Side-chain requirements of a nanobody directed at LptA

A binder that lies across exposed beta strands must cover their nonpolar side chains while accommodating the charged and polar groups beside them, which are costly to remove from water. This problem was examined for the lipopolysaccharide transport periplasmic protein LptA from Pseudoalteromonas, using a nanobody (VHH) numbered sequentially along its chain. All structures and changes in binding were computational predictions, and none was measured in the laboratory.

Target sequence: MTNKTIYKKRFIIAALALISSFNIHAKELIGKVSISADTQQADLKRNIVIFKNNVDINHTDRNIKADLLEVHRRTELGKEKQILIATGNPATFSGKLKDGSPVTASATNIRYDVKAGTLTFKGNAKINQSGQSMSAKTIVYDHLKELITAKKDKDSDQRVHTVLTPVKKETPPVKNEEKNKIGNH

Starting nanobody: QVQLQESGGGLVQPGGSLRLSCAASGLTYGAYSMSWYRQAPGKERELVATTFVVTNFIQYADSVKGRFTISRDNAKNTVSLQMNSLKPEDTAVYYCNLEIFGRKGSPDYWGQGTQVTVSS

Folding the sequences together gives this model.
């Protein structure tokens, strides 16, 4: 009789959120933004929505997971824009470059300007791409330009730190080259 | 373990002001809200104001809009409620609440309450 177990919300809210039209305004320009969470709360006069717990944001091949999300629609800038501000411990991002290779990142706070295609990661920010990782106080990922910028904030002691993974592998061209060692021969 | 400590309650005449404060200790998680609730004798507890850690998203009960202001000091994990133009119907025990997001059951924590009395 009771749908309270179904009220675990991830299933019901996802279906209803797609219908409720809070999330529709970005869809025609750059694809649909789909947001699911356990609970939402809206201030319709200010065009702000808060999503609480188990937040899962999908926009094309980009995904953000977080604990808390605030969605702003910025009509005072003369154009309709959506700004997503996600917080987690950490909040996470995954996406793909144009060649299909994965990009992942994490931070305490992720700000996604949907129209600009930019994500700003703040608070123990880390980003990984092609076996390389970068960490900093702030990292900006421009998805459209495929640019990653990391910097030390002016008032922070946290420096930019990069780890490069060697491209040399144990399943080697070297073993091929033991038969093909052109120079040895 | 989060602990909440309220202060600032008292007796005030109608039209007067009070400032409540709530300090959170033991908070190690980054996604949370802090709220003030109140409960008058014989009535249900009601939400007065809420603020979230990340943003300037603030909500007030209709009965206090324009008179009460919630503010937050994130460096000290402290929330305050400035109560102006107080009325006898604002008389209640005021409770601080902190809700953590991203944890099972969305646990919340309550202070012990501080009495506000508005009377001539």
């Amino acid at each position: 009789m009771t749908n309270k177990t179904i009220y675990k919300k991830r299933f019901i809210i996802a279906a209803l959120a797609l219908i409720s039209s809070f999330n529709i305004h970005a869809k025609e320009l750059i694809g649909k933004v789909s947001i699911s969470a356990d609970t939402q709360q809206a201030d319709l006069k200010r065009n702000i929505v808060i999503f609480k717990n188990n937040v899962d944001i999908n926009h094309t091949d980009r995904n953000i997971k977080a604990d808390l999300l605030e969605v702003h629609r910025r009509t005072e800038l003369g154009k309709e824009k959506q700004i997503l501000i996600a917080t987690g411990n950490p909040a996470t991002f995954s996406g793909k470059l144009k060649d299909g290779s994965p990009v992942t990142a994490s931070a305490t706070n992720i700000r996604y300007d949907v129209k600009a295609g930019t994500l700003t990661f703040k608070g123990n920010a880390k980003i990984n791409q092609s076996g390389q990782s970068m960490s900093a106080k702030t990292i900006v990922y421009d998805h459209l330009k495929e640019l990653i910028t990391a910097k030390k904030d002016k008032d922070s002691d946290q420096r930019v730190h990069t780890v490069l993974t060697p491209v040399k592998k144990e399943t080697p061209p070297v073993k091929n080259e033991e038969k093909n060692k052109i120079g040895n021969h | 373990q989060v602990q909440l400590q309220e202060s600032g309650g008292g007796l005030v005449q109608p039209g007067g002001s009070l400032r409540l404060s709530c300090a959170a200790s033991g908070l190690t998680y980054g996604a949370y809200s802090m709220s003030w609730y109140r409960q008058a004798p014989g009535k249900e507890r009601e939400l007065v104001a809420t603020t979230f850690v990340v943003t300037n998203f603030i909500q007030y009960a209709d009965s206090v809009k324009g008179r009460f202001t919630i503010s937050r000091d994130n460096a000290k994990n402290t929330v305050s409620l400035q109560m102006n133009s107080l009325k006898p119907e604002d008389t209640a025990v005021y409770y601080c609440n902190l809700e953590i997001f991203g944890r099972k059951g969305s646990p919340d924590y309550w202070g012990q309450g501080t009495q506000v009395t508005v009377s001539s």

Each trial was built on, and compared with, the current lead, initially the starting nanobody. Substituted residues always belonged to the binder, and the residues they contacted to the target.

1. Isoleucine 58 to leucine in CDR2 was combined with glycine 102 to arginine in CDR3. The original residues hydrogen-bonded through their backbones to Arg46 and Asn53, respectively. Checked in silico, the pair made little difference, and the lead was kept. The pose shifted and the binder's Arg103 gained a backbone hydrogen bond to Asn54. Both original bonds survived, presumably because they did not require a particular side chain.

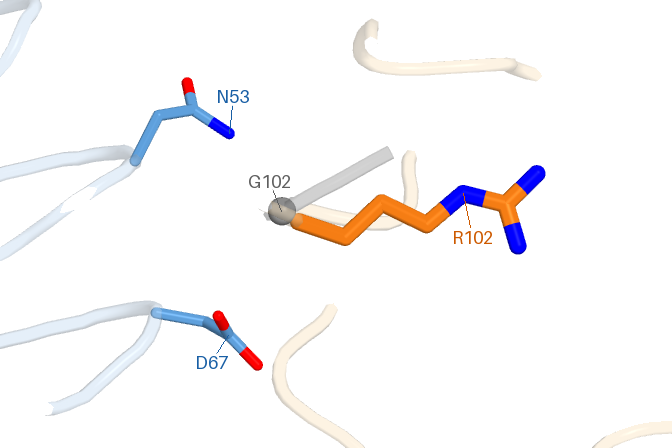
Glycine 102 to arginine near target Asn53 and Asp67, with the old side chain gray, the new one orange and target residues blue. Dashes in these pictures mark polar contacts in a single prediction; the text counts only contacts that most of the models share.

2. Phenylalanine 57 to methionine was paired with phenylalanine 101 to isoleucine. The first ring had packed against Asp43, Ile48 and Ile50, and the second against Lys52, Asn53, Asp67 and Leu68. The variant showed a large loss of predicted affinity and was discarded. It could not be placed reliably on the target, suggesting that at least one broad aromatic surface was needed.

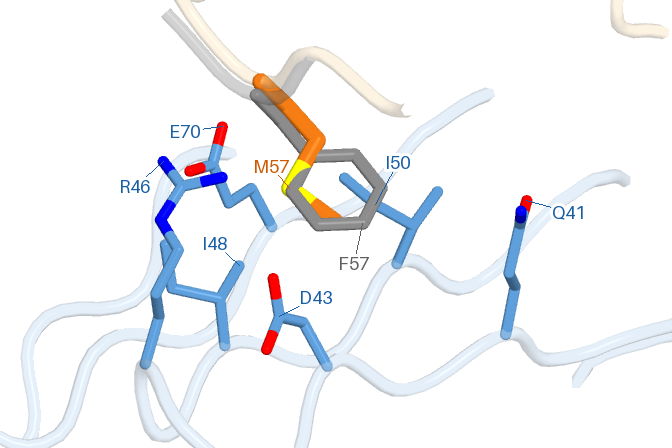
Phenylalanine 57 to methionine near target Asp43, Ile48 and Ile50.

3. The substitutions were alanine 31 to isoleucine in CDR1, with phenylalanine 52 to tyrosine, valine 54 to isoleucine and threonine 55 to isoleucine in CDR2. Ala31 had rested on Asp67 and Thr87, Phe52 on Ile50, Lys52 and Leu68, and Val54 on Thr87, while Thr55 hydrogen-bonded to Glu70. What they produced was much weaker predicted binding, and the lead stood. No dependable pose emerged. Crowding near Thr87 or loss of the bond to Glu70 could have been responsible.

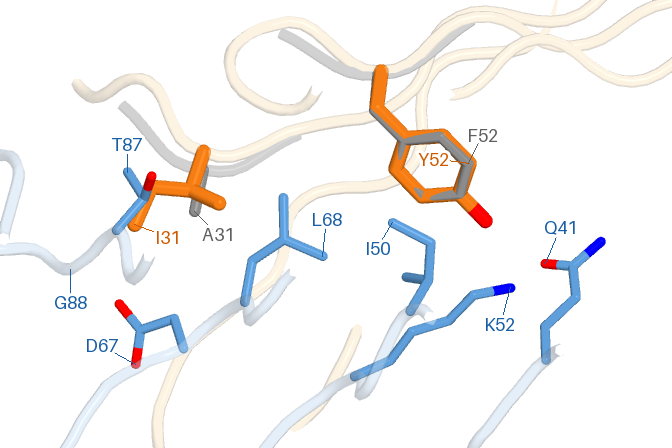
Alanine 31 to isoleucine and phenylalanine 52 to tyrosine near target Ile50, Lys52, Asp67, Leu68 and Thr87.

4. Tyrosine 29 to glycine in CDR1 accompanied phenylalanine 57 to leucine. Tyr29 had hydrogen-bonded to Asp67 and packed against it and Asn89, while Phe57 covered Asp43, Ile48 and Ile50. The computed effect on binding was essentially null, so neither was adopted. In a shifted pose, Gly29 made no lasting contact, while Leu57 met Ile48, Ile50 and Glu70. Tyr29 thus appeared dispensable here, and leucine seemed an adequate cover for the two isoleucines.

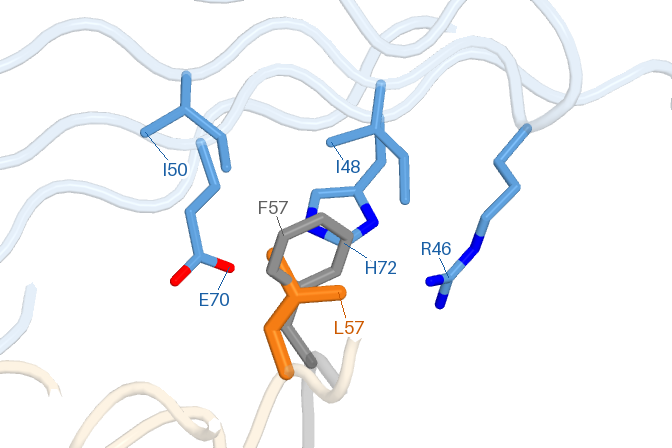
Phenylalanine 57 to leucine near target Ile48, Ile50 and Glu70.

5. Glycine 30 to asparagine was combined with glycine 102 to threonine. Gly30 had only grazed Thr87, and Gly102 had made its backbone bond to Asn53. In silico, the pair looked like an improvement, and it became the current lead. Asn30 hydrogen-bonded to Asn89 and the Gly88 backbone and packed against Thr108. Thr102 kept the bond to Asn53, while the binder's Arg103 gained a salt bridge with Asp67. Either set of new polar contacts might have supplied the gain.

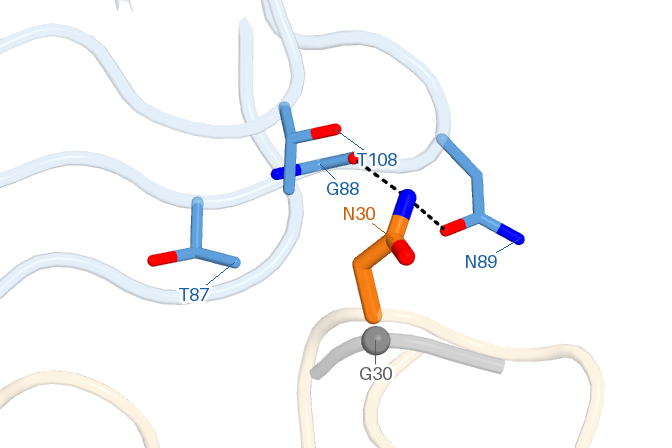
Glycine 30 to asparagine near target Gly88, Asn89 and Thr108.

6. Asparagine 30 to proline was paired with threonine 102 to glycine, altering the residues that bonded to Gly88 and Asn89 and to Asn53, respectively. Predicted affinity remained near parity, and the lead was unchanged. The pose moved, Pro30 packed against Thr87, Asn89 and Thr108, and Gly102 retained the backbone bond, but the salt bridge to Asp67 disappeared. Packing at position 30 could apparently stand in for hydrogen bonding.

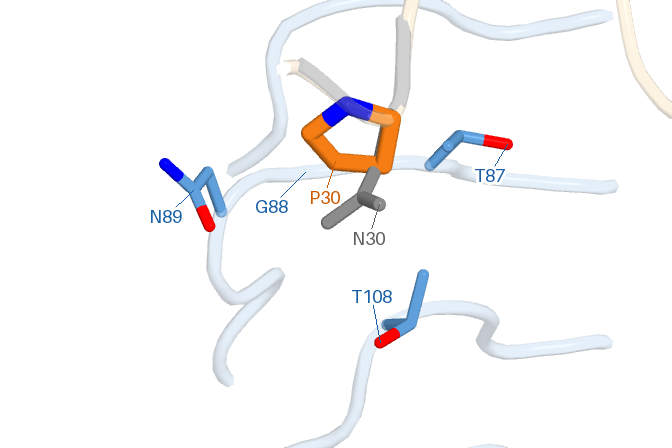
Asparagine 30 to proline near target Thr87, Asn89 and Thr108.

7. Phenylalanine 57 to tyrosine was made together with phenylalanine 101 to tyrosine. In the current lead, the first ring lay on Asp43, Ile48 and Ile50, and the second on Lys52, Asn53 and Leu68. The result was tighter predicted binding, and both were carried forward. Tyr57 added a hydrogen bond to Asp43 and packing against Arg46, while Tyr101 also reached Asp67. Tyrosine plausibly suited these mixed patches by preserving the ring and offering a hydroxyl to their polar edges.

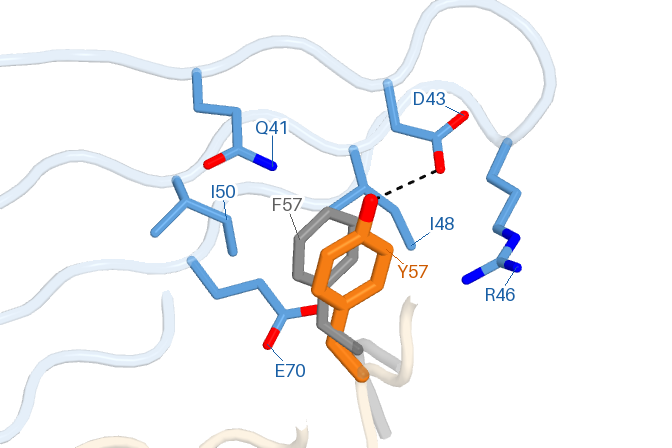
Phenylalanine 57 to tyrosine near target Asp43, Arg46, Ile48 and Ile50.

8. Phenylalanine 52 to aspartate was combined with arginine 103 to lysine. Phe52 had covered Ile50, Lys52 and Leu68, while Arg103 packed against Asn54 and bonded to it through the backbone. The modelled effect on binding was strongly unfavorable, and the pair was rejected. The complex had no trustworthy pose. Placing a carboxylate against isoleucine and leucine was a likely cost, although lysine's lack of a guanidinium group may also have mattered.

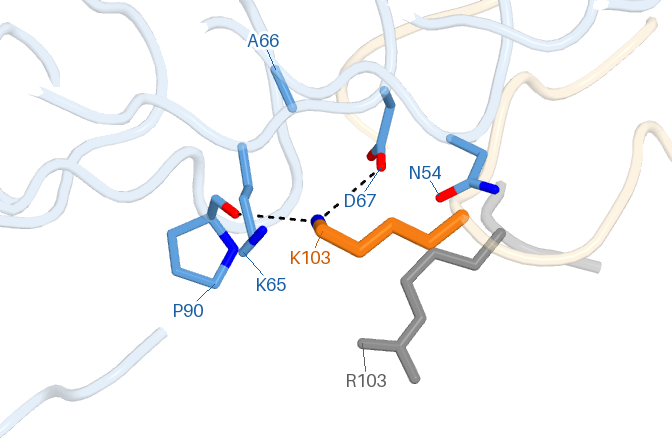
Arginine 103 to lysine near target Asn54 and Asp67.

9. Valine 54 to threonine was tested alone, at a position that packed against Thr87. Checked computationally, it looked neutral and was not retained. Thr54 made the same contact, as might be expected from a side chain of nearly the same shape.

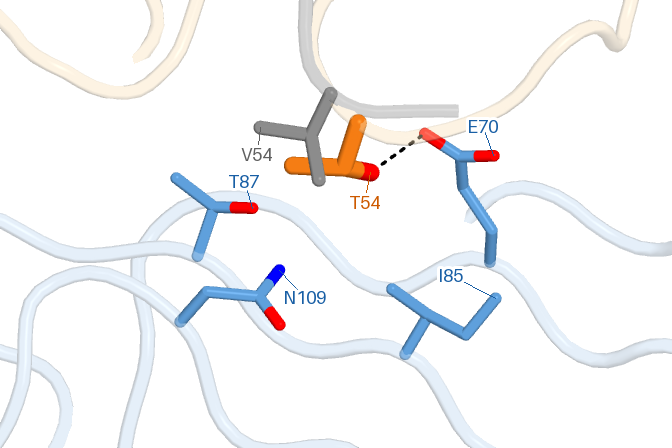
Valine 54 to threonine near target Glu70 and Thr87.

10. This trial comprised tyrosine 57 to leucine, tyrosine 101 to alanine, arginine 103 to asparagine and serine 106 to glycine. The tyrosines had covered the patches around Ile48 and Leu68, respectively, Arg103 had contacted Asn54, and Ser106 had hydrogen-bonded to Asn53. Predicted affinity fell sharply, and the lead was kept. No credible pose was found. Since leucine 57 had been tolerated in trial 4, suspicion fell mainly on CDR3, particularly the removal of the ring at 101.

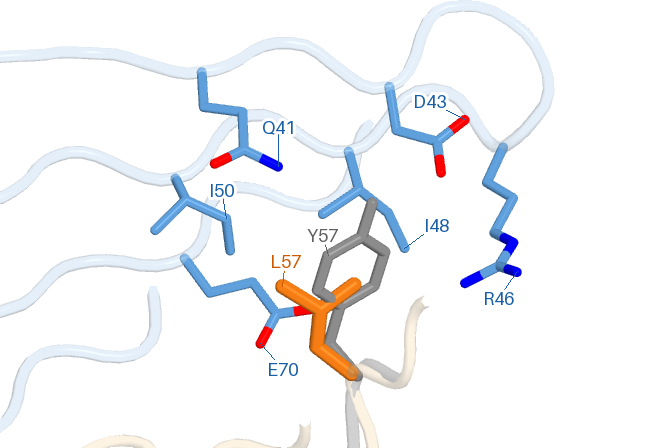
Tyrosine 57 to leucine near target Asp43, Ile48 and Ile50.

11. Asparagine 30 to glutamate, threonine 55 to alanine, tyrosine 57 to arginine and tyrosine 101 to asparagine were introduced together. Asn30 had bonded to Gly88 and Asn89, Thr55 to Glu70 and Tyr57 to Asp43, while Tyr101 lay across Lys52, Asn53, Asp67 and Leu68. They produced far weaker modelled binding and were dropped. The binder's placement became uncertain. Losing both rings probably left the nonpolar patches poorly covered, though no single cause was isolated.

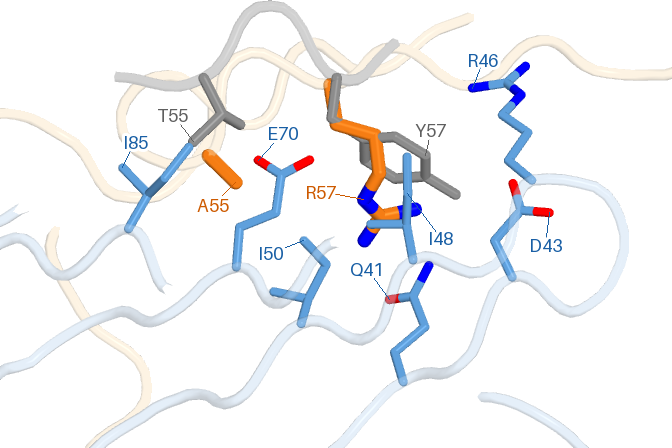
Tyrosine 57 to arginine and threonine 55 to alanine near target Asp43, Ile48, Glu70 and Ile85.

12. Proline 107 to leucine changed a CDR3 residue with no persistent target contact. Its computed effect on binding was favorable, and the variant became the current lead. Leu107 made no persistent contact either, but the pose shifted. The binder's Thr102 gained a backbone-to-backbone hydrogen bond with Asn54, while its Arg103 and Gly105 lost backbone bonds to Asn54 and Asn53. Removing proline may have let the loop settle differently, but the contacts alone did not explain the gain.

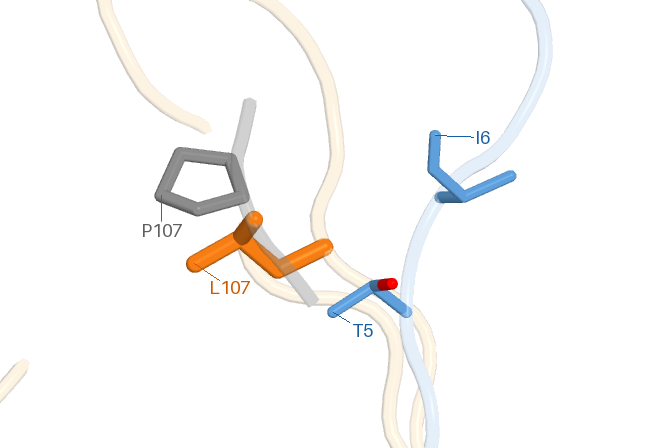
Proline 107 to leucine, shown with target Thr5 and Ile6.

13. CDR3 received isoleucine 100 to serine, arginine 103 to serine, serine 106 to lysine and tyrosine 109 to valine. Ile100 had brushed Asn53, Arg103 had lightly touched Asn54 and Asp67, Ser106 had hydrogen-bonded to Asn53, and Tyr109 had no stable contact. In silico, the variant looked much poorer and was set aside. Its pose was unresolved. So little direct contact was at stake that a disturbed loop conformation seemed a possible cause.

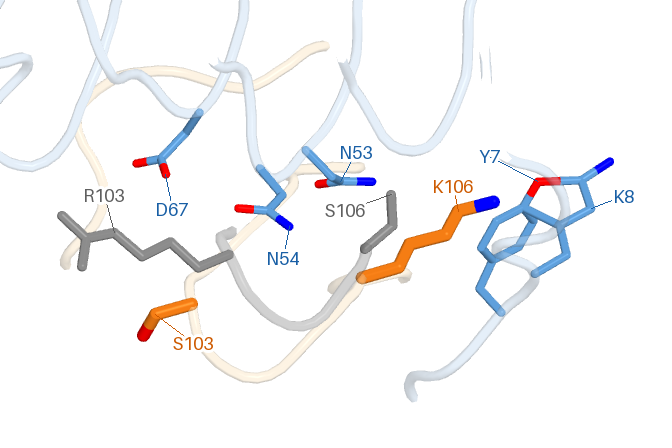
Arginine 103 to serine and serine 106 to lysine near target Asn53, Asn54 and Asp67.

14. Phenylalanine 52 to tyrosine and valine 54 to threonine were joined by glutamine 59 to isoleucine and aspartate 108 to asparagine. Phe52 had packed against Ile50, Lys52 and Leu68, Val54 against Thr87, and Gln59 had hydrogen-bonded to Gln41, whereas Asp108 lacked a regular partner. Predicted affinity rose, and all four entered the current lead. Tyr52 kept the packing and added a hydrogen bond to Lys52, and Thr54 now bonded to Glu70. Ile59 only skimmed Gln41 and Arg46, and Asn108 remained unengaged. The new hydroxyls may have helped, although threonine 54 alone had been neutral in an earlier lead. Tyrosine 52 now seemed unlikely to have caused the loss in trial 3 by itself.

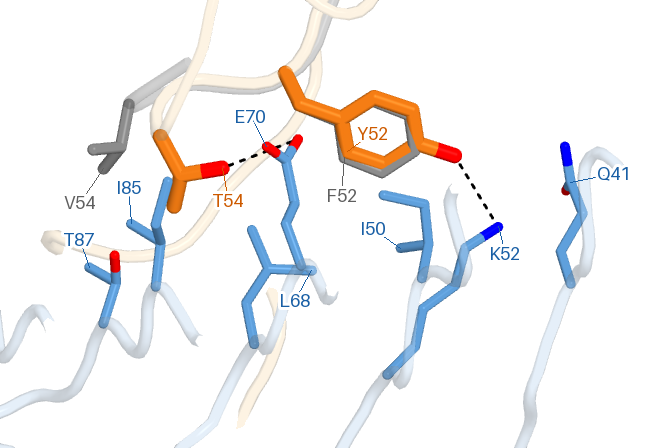
Phenylalanine 52 to tyrosine and valine 54 to threonine near target Ile50, Lys52, Leu68 and Glu70.

15. Tyrosine 29 to leucine was paired with arginine 103 to tyrosine. Tyr29 by now scarcely reached Asn89, whereas Arg103 formed a salt bridge with Asp67, hydrogen-bonded to the backbones of Ala66 and Pro90, and packed against Lys65 and Ala66. The pair gave much weaker predicted binding and was not adopted. No convincing pose remained. Loss of the arginine was the likelier cause, since tyrosine could reproduce neither its charge nor its several hydrogen-bond donors.

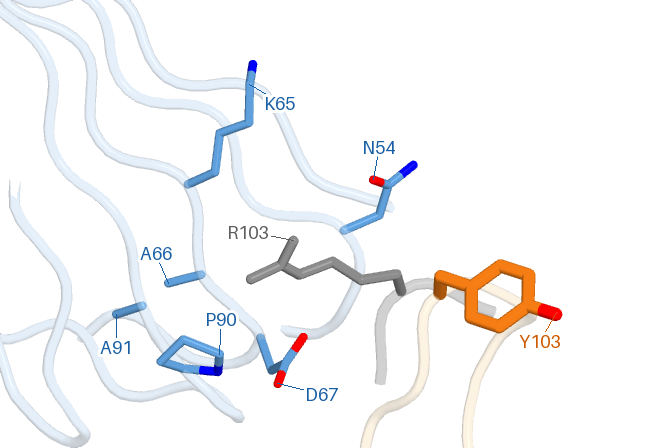
Arginine 103 to tyrosine near target Lys65, Ala66, Asp67 and Pro90.

The best design overall came from trial 14 and included the substitutions from trials 5, 7 and 12. Its interface was modelled with confidence, and its predicted binding far exceeded that of the starting nanobody.

Final nanobody: QVQLQESGGGLVQPGGSLRLSCAASGLTYNAYSMSWYRQAPGKERELVATTYVTTNYIIYADSVKGRFTISRDNAKNTVSLQMNSLKPEDTAVYYCNLEIYTRKGSLNYWGQGTQVTVSS

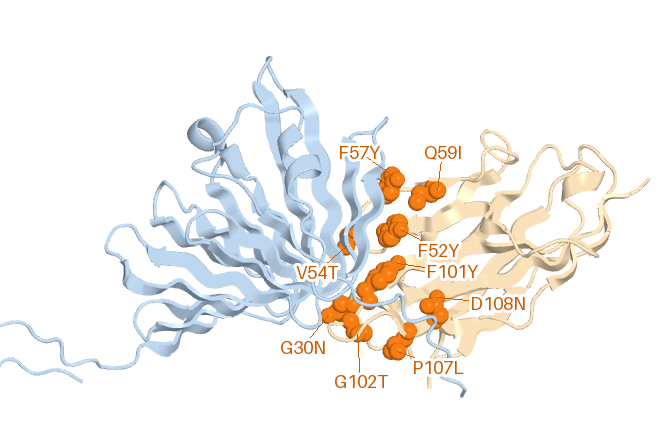
The final complex, with the target pale blue, the binder pale orange and the side chains that differ from the start as orange spheres.

The predictions favored aromatic residues at binder positions 52, 57 and 101, covering the target's Ile48, Ile50 and Leu68, with tyrosine hydroxyls at 52 and 57 reaching Lys52 and Asp43. Around this core they favored arginine at 103 for Asp67 and nearby backbone carbonyls, asparagine or possibly proline at 30 beside Asn89, and small hydroxyl-bearing residues at 54 or 55 for Glu70 and at 106 for Asn53. Positions 58 and 102 bonded through their backbones and tolerated different side chains, while leucine was preferred to proline at 107.

The changes to avoid were inferred less securely, since every large predicted loss involved several substitutions. The predictions argued against a nonaromatic residue at 101, a charge at 52 or 57, added bulk at 31 and 54, and any replacement of Arg103. Overall, they favored rings over the target's nonpolar strand residues, bordered by polar groups matched to its charges.